User: The target is an HTH psq-type domain-containing protein from Vibrio: MLQKRTSGRPASDDKTIFAVYDQAKTYTNVSVAKQNGISLSTVSRFKRIVKNDPDRFQEYMTKEEYAVLKYKKDIKGK

The starting binder is an antibody Fv: VH: QVQLQQSGPDVVRPGVSVKISCKGSGYTFTDYEMHWVKQSHAKSLEWIGVIYPGSGDTKYNQKFKGKAAITVDKSSSTAYLELARLTSEDSAIYYCASVSDLTGFQYWGQGTSVTVSS VL: DIVLTQSPATLSVTPGDSVSLSCRASQTVGMGLHWYQQKSHESPRLLIKYISFRNSGIPSRFSGSGSGTDFTLSINSVETEDFGMYFCQQDFELPYTFGAGTKLELK

Predicted structure:
Amino acid sequence: MLQKRTSGRPASDDKTIFAVYDQAKTYTNVSVAKQNGISLSTVSRFKRIVKNDPDRFQEYMTKEEYAVLKYKKDIKGK
Amino acid sequence: QVQLQQSGPDVVRPGVSVKISCKGSGYTFTDYEMHWVKQSHAKSLEWIGVIYPGSGDTKYNQKFKGKAAITVDKSSSTAYLELARLTSEDSAIYYCASVSDLTGFQYWGQGTSVTVSS
Amino acid sequence: DIVLTQSPATLSVTPGDSVSLSCRASQTVGMGLHWYQQKSHESPRLLIKYISFRNSGIPSRFSGSGSGTDFTLSINSVETEDFGMYFCQQDFELPYTFGAGTKLELK
Repeated sequence: MLQKRTSGRPASDDKTIFAVYDQAKTYTNVSVAKQNGISLSTVSRFKRIVKNDPDRFQEYMTKEEYAVLKYKKDIKGK
Repeated sequence: QVQLQQSGPDVVRPGVSVKISCKGSGYTFTDYEMHWVKQSHAKSLEWIGVIYPGSGDTKYNQKFKGKAAITVDKSSSTAYLELARLTSEDSAIYYCASVSDLTGFQYWGQGTSVTVSS
Repeated sequence: DIVLTQSPATLSVTPGDSVSLSCRASQTVGMGLHWYQQKSHESPRLLIKYISFRNSGIPSRFSGSGSGTDFTLSINSVETEDFGMYFCQQDFELPYTFGAGTKLELK
């Protein structure tokens, strides 16, 4: 499978974004920020990215988690 | 570990107000909704309302508008329920409950008994 | 307001029996249907979220099913610690509402 890379801003990949979101289920945002060497605002932003686009991150989720996030996005616009 | 610790029981006279506190710990207080639920003598549960601690926005069950006021103090991670002009119908156990994004009411305080004596 | 009607009001059982508790909604609640257990003098405990997903730490003998307006909490082989009140609750539409509960009791 070929993947072309274009020039662009440094961006966290989906796996990294999801890992931060997943850690934040168990740890405080402050702890997650420290663990990953990122800002507190970046932790908050990654959590929103996952919650607002569950289809994008579906491969990292359990069926249960995907179903709930998809449902909540569909009914509440989040 | 998430904990919701409520203030102790109140015995009050009709016509006065009471303010119940609920202190959250073990999580990022501003990331989750804080709800209040009344459990009356008949063991029925009634949703009072919610506060979104990050923004301070509230929503109320219309049955409790004018009776209940929900506030937060973000610096102490504490939510409050104020009940005004108490009558015997307000005698109940009051719970705070926190909602994470993927659950129903997952964390509950221990409950605060309010007794309105005539 | 969405009315949740629980039946029966009381279930009297012997440990080891399997039981089903009914919750019927006056209109669709989507997936926003949750089940709680409340033992005497305790706070409610979330058992089942979003119709069928067990909350963390809930024994596998508890399961939820249903869709639309008809929902069931099943307890396979009731244990003595299971006696108490069971409530369904919807968070699909404001105001959030609870059923009146089913009491699960010995005999």

Where does it sit?

Reply: On a mostly helical surface. The structures here are modeled, so every effect on binding is a prediction, not a measurement. HC and LC mark the antibody's heavy and light chains, each numbered sequentially; residues without a chain label are the target's.

HC D31 and HC D101 pair with K47 and K51, while HC L102 rests against E65, V68 and L69. LC M31, LC Y50 and LC F53 cover the helix face from E64 to Y71.

User: What does LC G32->R do?

Reply: LC G32, in CDR-L1, has a backbone hydrogen bond with Y71. Predicted affinity decreases sharply against the parent, the best design so far. No reliable binding arrangement emerges; there is probably too little room for arginine.

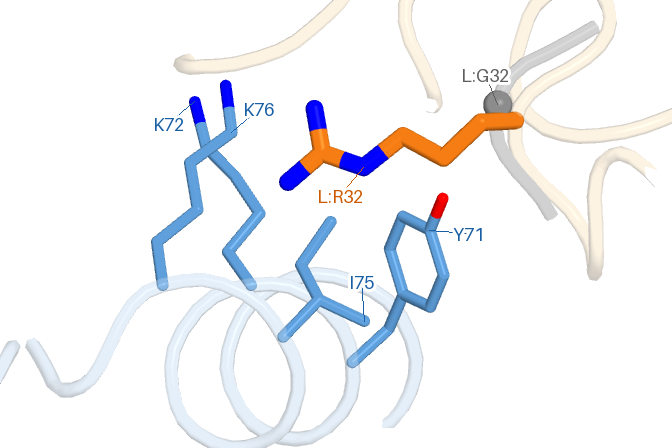
LC G32->R overlaid on the parent's pose, with the old residue gray, the new one orange, and target Y71, K72, I75 and K76 blue. In every panel, a dashed line is a polar contact in that particular model; only those that persist from model to model count as bonds in the text.

User: And HC D101->W + LC G32->L + LC D91->Q?

Reply: HC D101, in CDR-H3, forms a salt bridge with K51 and a backbone hydrogen bond with K72. LC G32 bonds to Y71, and LC D91, in CDR-L3, has no stable contact. The predicted loss is large, and the placement uncertain. Lost charge pairing and added bulk are both plausible causes.

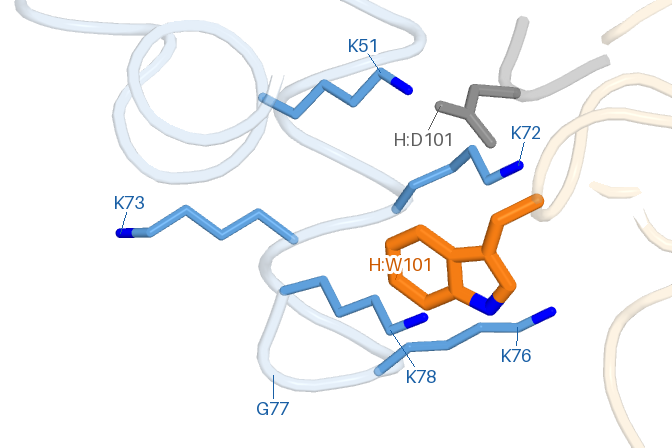
HC D101->W overlaid on the parent's pose, near target K51, K72 and K78.

User: What about HC D101->T + HC L102->T + LC F53->L?

Reply: HC D101 holds K51 and K72, and HC L102 lies against E65, V68 and L69. LC F53, in CDR-L2, covers E64, A67 and V68. Predicted affinity decreases greatly, with no dependable model of the complex. The threonines may sacrifice both a salt bridge and hydrophobic packing, but no mutation is isolated.

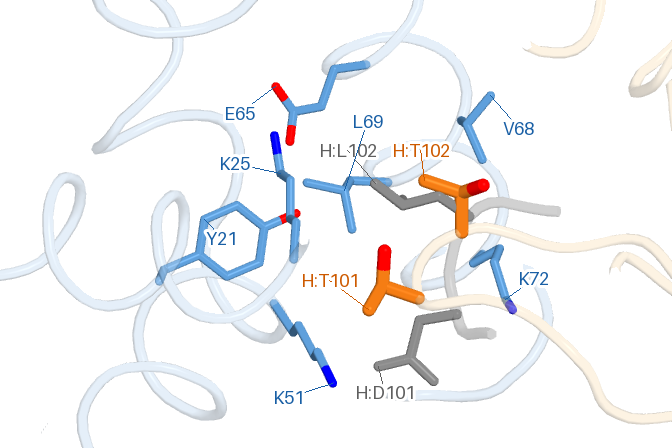
HC L102->T + HC D101->T overlaid on the parent's pose, near target K51, V68, L69 and K72.

User: How does HC D31->Y + HC D101->Y + LC Y96->D fare?

Reply: HC D31, in CDR-H1, hydrogen-bonds to N29 and pairs with K47. HC D101 pairs with K51, while LC Y96 has no regular partner. This step brings a predicted loss. The new contacts are uncertain, but removing two acids that face lysines is a likely cost.

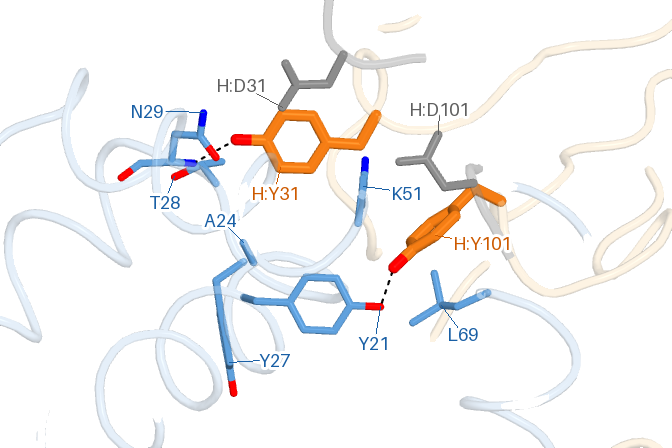
HC D101->Y + HC D31->Y with target Y21, N29 and K51.

User: What about HC L102->E alone?

Reply: The leucine sits against E65, V68 and L69. Replacing it gives a large predicted loss and no trustworthy pose. Glutamate probably suits neither the two hydrophobic residues nor the negative charge of E65.

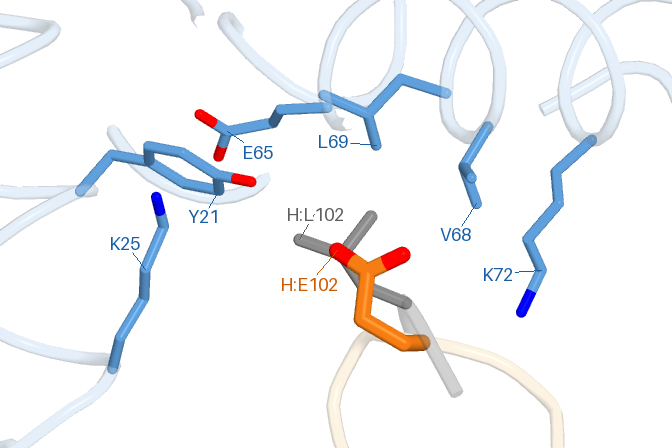
HC L102->E overlaid on the parent's pose, near target E65, V68 and L69.

User: And LC D91->W?

Reply: This aspartate has no consistent target contact. Predicted affinity decreases steeply, and the binder's position becomes unclear. Lost contacts don't explain that; tryptophan may crowd the space near Y71 or distort the loop.

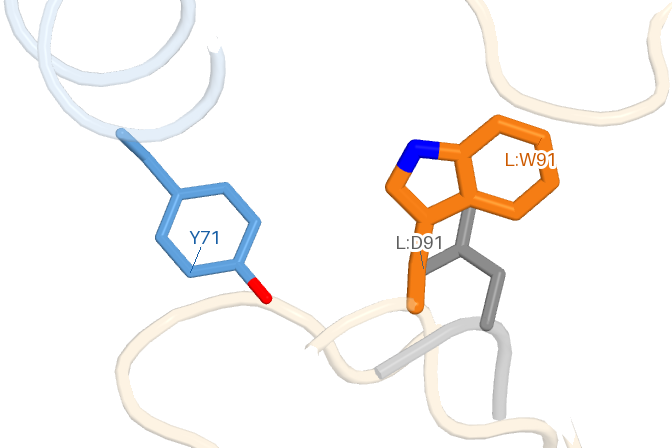
LC D91->W with target Y71.

User: What happens with HC Y32->K?

Reply: This CDR-H1 tyrosine only grazes A24. Predicted affinity is about unchanged, so the parent stays. The lysine finds no lasting partner, while LC M31 trades packing against A67 for a backbone hydrogen bond with Y71. The tyrosine ring seems to contribute little.

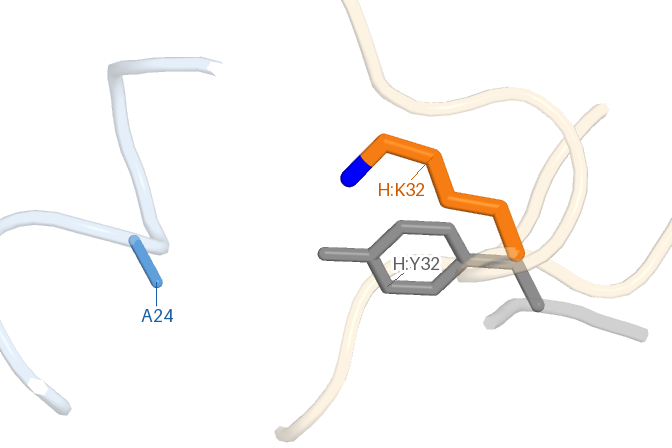
HC Y32->K with target A24.

User: And HC S100->T?

Reply: HC S100, in CDR-H3, lightly brushes K72. Predicted affinity increases, and this variant becomes the parent. Threonine's contact is just as faint, so contacts don't explain the gain. Its branched side chain might steady the loop.

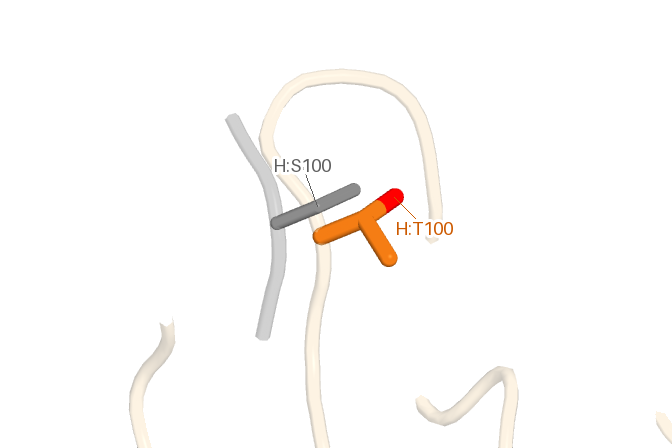
HC S100->T, with no target residue near enough to draw.

User: What does LC V29->I do?

Reply: This CDR-L1 valine has marginal contact with Y71. Predicted affinity holds roughly level, and the mutation is not kept. Isoleucine likewise only skims Y71, and new packing of LC F92 against Y71 and I75 brings no evident benefit.

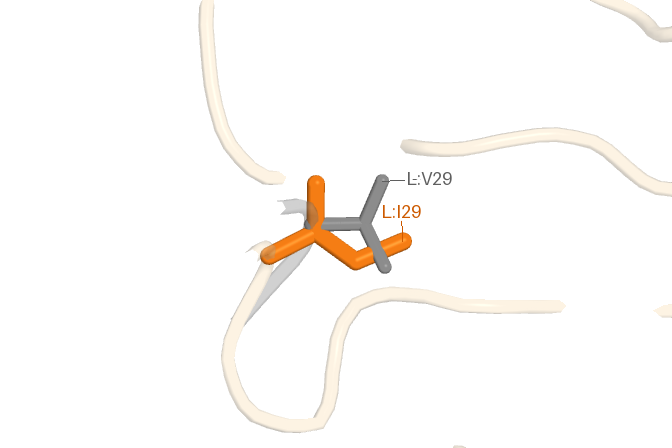
LC V29->I, with no target residue near enough to draw.

User: How about HC T103->S + LC V29->I + LC G30->S?

Reply: HC T103 has no stable contact, and both LC residues just graze Y71. The step yields a predicted gain, and all three mutations carry forward.

LC S30 now rests against Y71, LC I29 still skims it, and HC S103 brushes K72. Elsewhere, HC T100 gains a backbone hydrogen bond with K72, LC M31 reaches V68, and LC D91 hydrogen-bonds to Y71. The LC G32 bond to Y71 disappears, as does a salt bridge between LC K49 and E64. A closer fit around Y71 and K72 may be responsible; LC V29->I alone does not suffice.

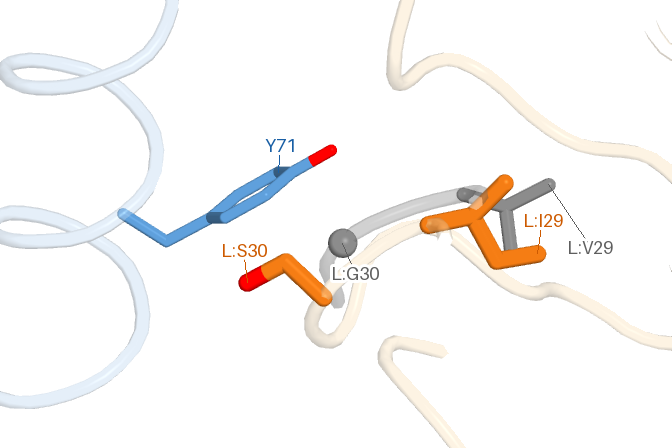
LC G30->S + LC V29->I with target Y71.

User: And HC G104->S + LC F92->Y + LC E93->D?

Reply: LC F92, in CDR-L3, leans on I75, and the other two lack steady partners. Predicted affinity increases, making this the new parent.

LC Y92 keeps the I75 contact and adds a backbone hydrogen bond with K78, while LC D93 forms a salt bridge to that lysine. HC S104 has no stable contact, but HC S103 gains a backbone hydrogen bond with K72. Engaging K78 plausibly helps, though the three mutations' effects can't be separated.

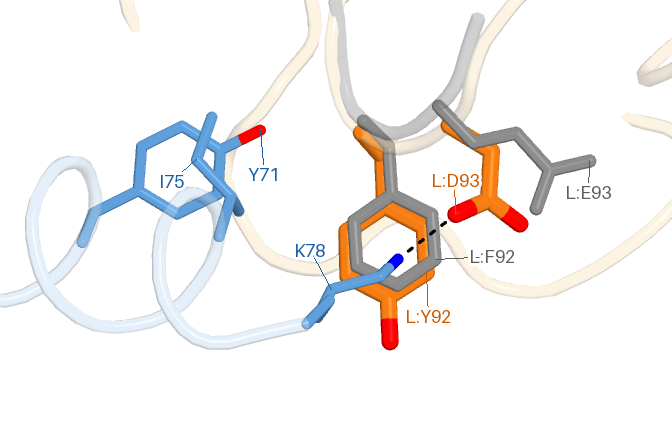
LC F92->Y + LC E93->D with target Y71, I75 and K78.

User: What about HC Y27->S + LC M31->Y + LC D91->W?

Reply: HC Y27 has no regular contact. LC M31 spans A67, V68 and Y71, and LC D91 both touches and hydrogen-bonds to Y71. A large predicted loss follows, with no credible pose. Two new rings may overcrowd Y71, consistent with the result for LC D91->W alone.

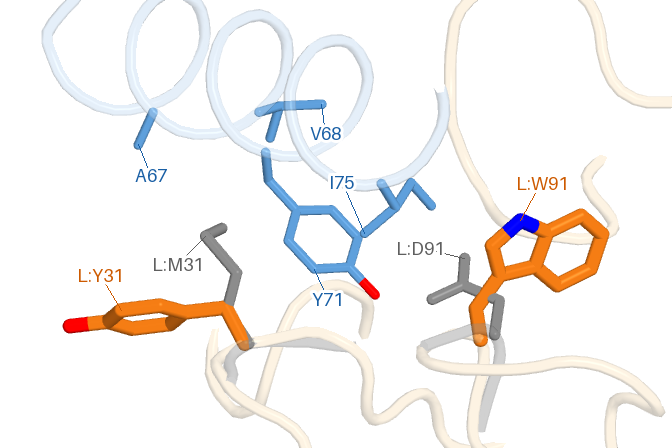
LC M31->Y + LC D91->W overlaid on the parent's pose, near target A67, V68, Y71 and I75.

User: How does HC Y32->W + HC D101->G + LC D91->N fare?

Reply: HC Y32 has no steady partner, HC D101 engages K51 and K72, and LC D91 bonds to Y71. Predicted affinity decreases sharply, leaving the new contacts unresolved. Glycine cannot pair with K51 and may loosen CDR-H3, though the other mutations could contribute.

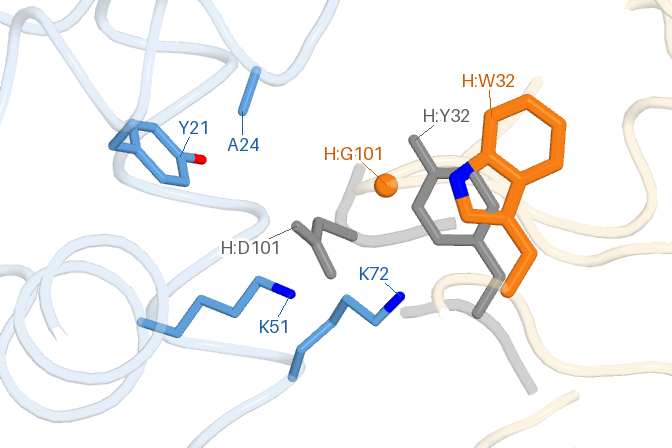
HC D101->G + HC Y32->W with target Y21, A24, K51 and K72.

User: And HC D31->S + LC G32->D + LC D93->R?

Reply: HC D31 engages N29 and K47, LC G32 brushes Y71, and LC D93 pairs with K78. The predicted loss is large, and no convincing complex emerges. Likely causes include losing two salt bridges, placing arginine near K78, and filling the space glycine leaves.

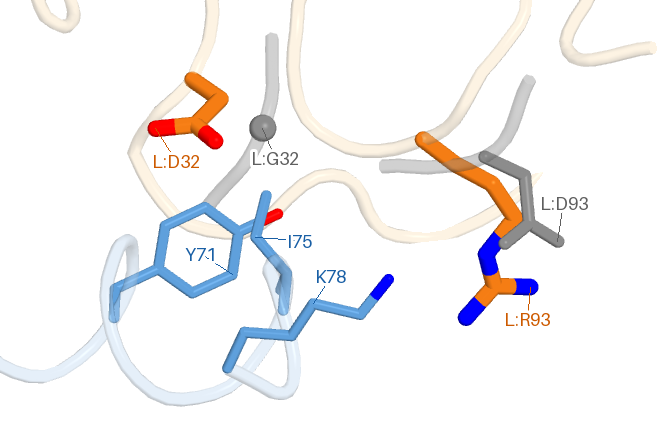
LC D93->R + LC G32->D with target Y71, I75 and K78.

User: What happens with HC Y32->K + LC S30->R + LC F53->L?

Reply: HC Y32 lacks a stable contact, LC S30 meets Y71, and LC F53 covers E64 and V68. There is little predicted change, so the parent stays. HC K32 remains unpaired. LC R30 lies against Y71 and D74, forming a salt bridge with the latter, while LC L53 keeps E64 but loses V68. The new bridge and lost packing may cancel, or both may matter little.

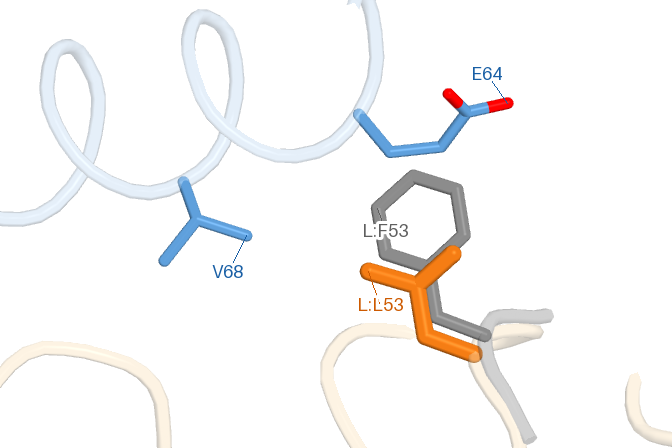
LC F53->L with target E64 and V68.

User: And HC D101->Y + LC Y50->Q + LC F53->N?

Reply: HC D101 holds K51 and K72. In CDR-L2, LC Y50 covers V68 and Y71, and LC F53 covers E64 and V68. Predicted affinity decreases greatly, without a reliable pose. Giving up the salt bridge and both rings over V68 probably weakens the grip of both chains.

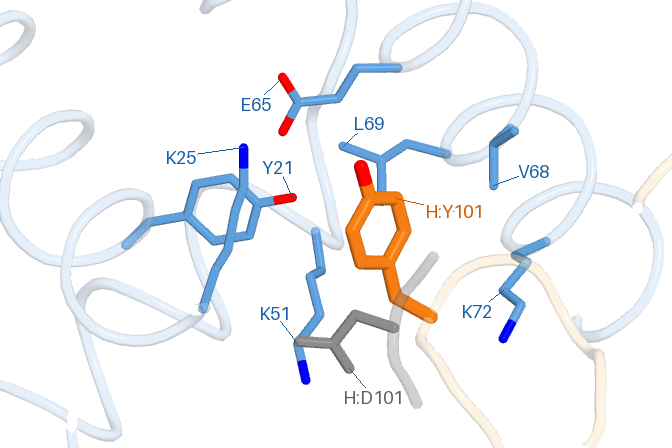
HC D101->Y overlaid on the parent's pose, near target K51, V68, L69 and K72.

User: Which design comes out best, and what does this target want?

Reply: The best carries HC S100->T + HC T103->S + HC G104->S + LC V29->I + LC G30->S + LC F92->Y + LC E93->D: VH: QVQLQQSGPDVVRPGVSVKISCKGSGYTFTDYEMHWVKQSHAKSLEWIGVIYPGSGDTKYNQKFKGKAAITVDKSSSTAYLELARLTSEDSAIYYCASVTDLSSFQYWGQGTSVTVSS VL: DIVLTQSPATLSVTPGDSVSLSCRASQTISMGLHWYQQKSHESPRLLIKYISFRNSGIPSRFSGSGSGTDFTLSINSVETEDFGMYFCQQDYDLPYTFGAGTKLELK

Its predicted gain over the start is large, and its interface is modeled with moderate confidence.

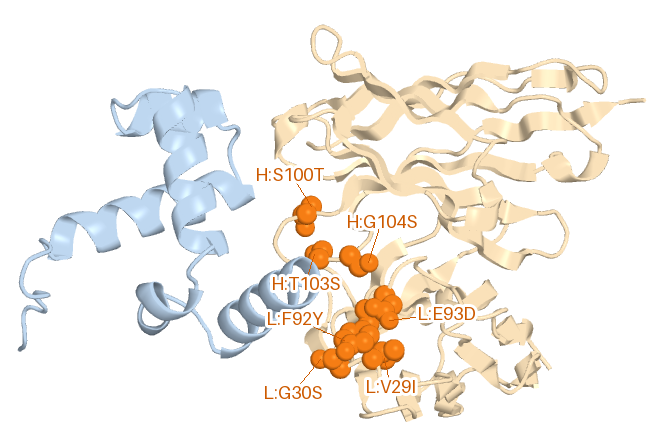
The whole final complex, with the target pale blue, the binder pale orange, and side chains that differ from the start as orange spheres.

The predictions favor a hydrophobic center flanked by acids that meet the target's lysines. HC L102, LC M31, LC Y50 and LC F53 cover the patch around V68, while HC D31, HC D101 and LC D93 pair with K47, K51 and K78. LC S30 and LC D91 fit against Y71, and aromatic LC Y92 covers I75. Small polar residues, HC T100 and HC S103, accompany backbone hydrogen bonds with K72.

The predicted gains come from modest substitutions around that center. Single mutations argue against an acid at HC L102, arginine at LC G32 and tryptophan at LC D91. Every step replacing HC D101 also gives a predicted loss, always alongside other mutations, so keeping that aspartate is the cautious choice.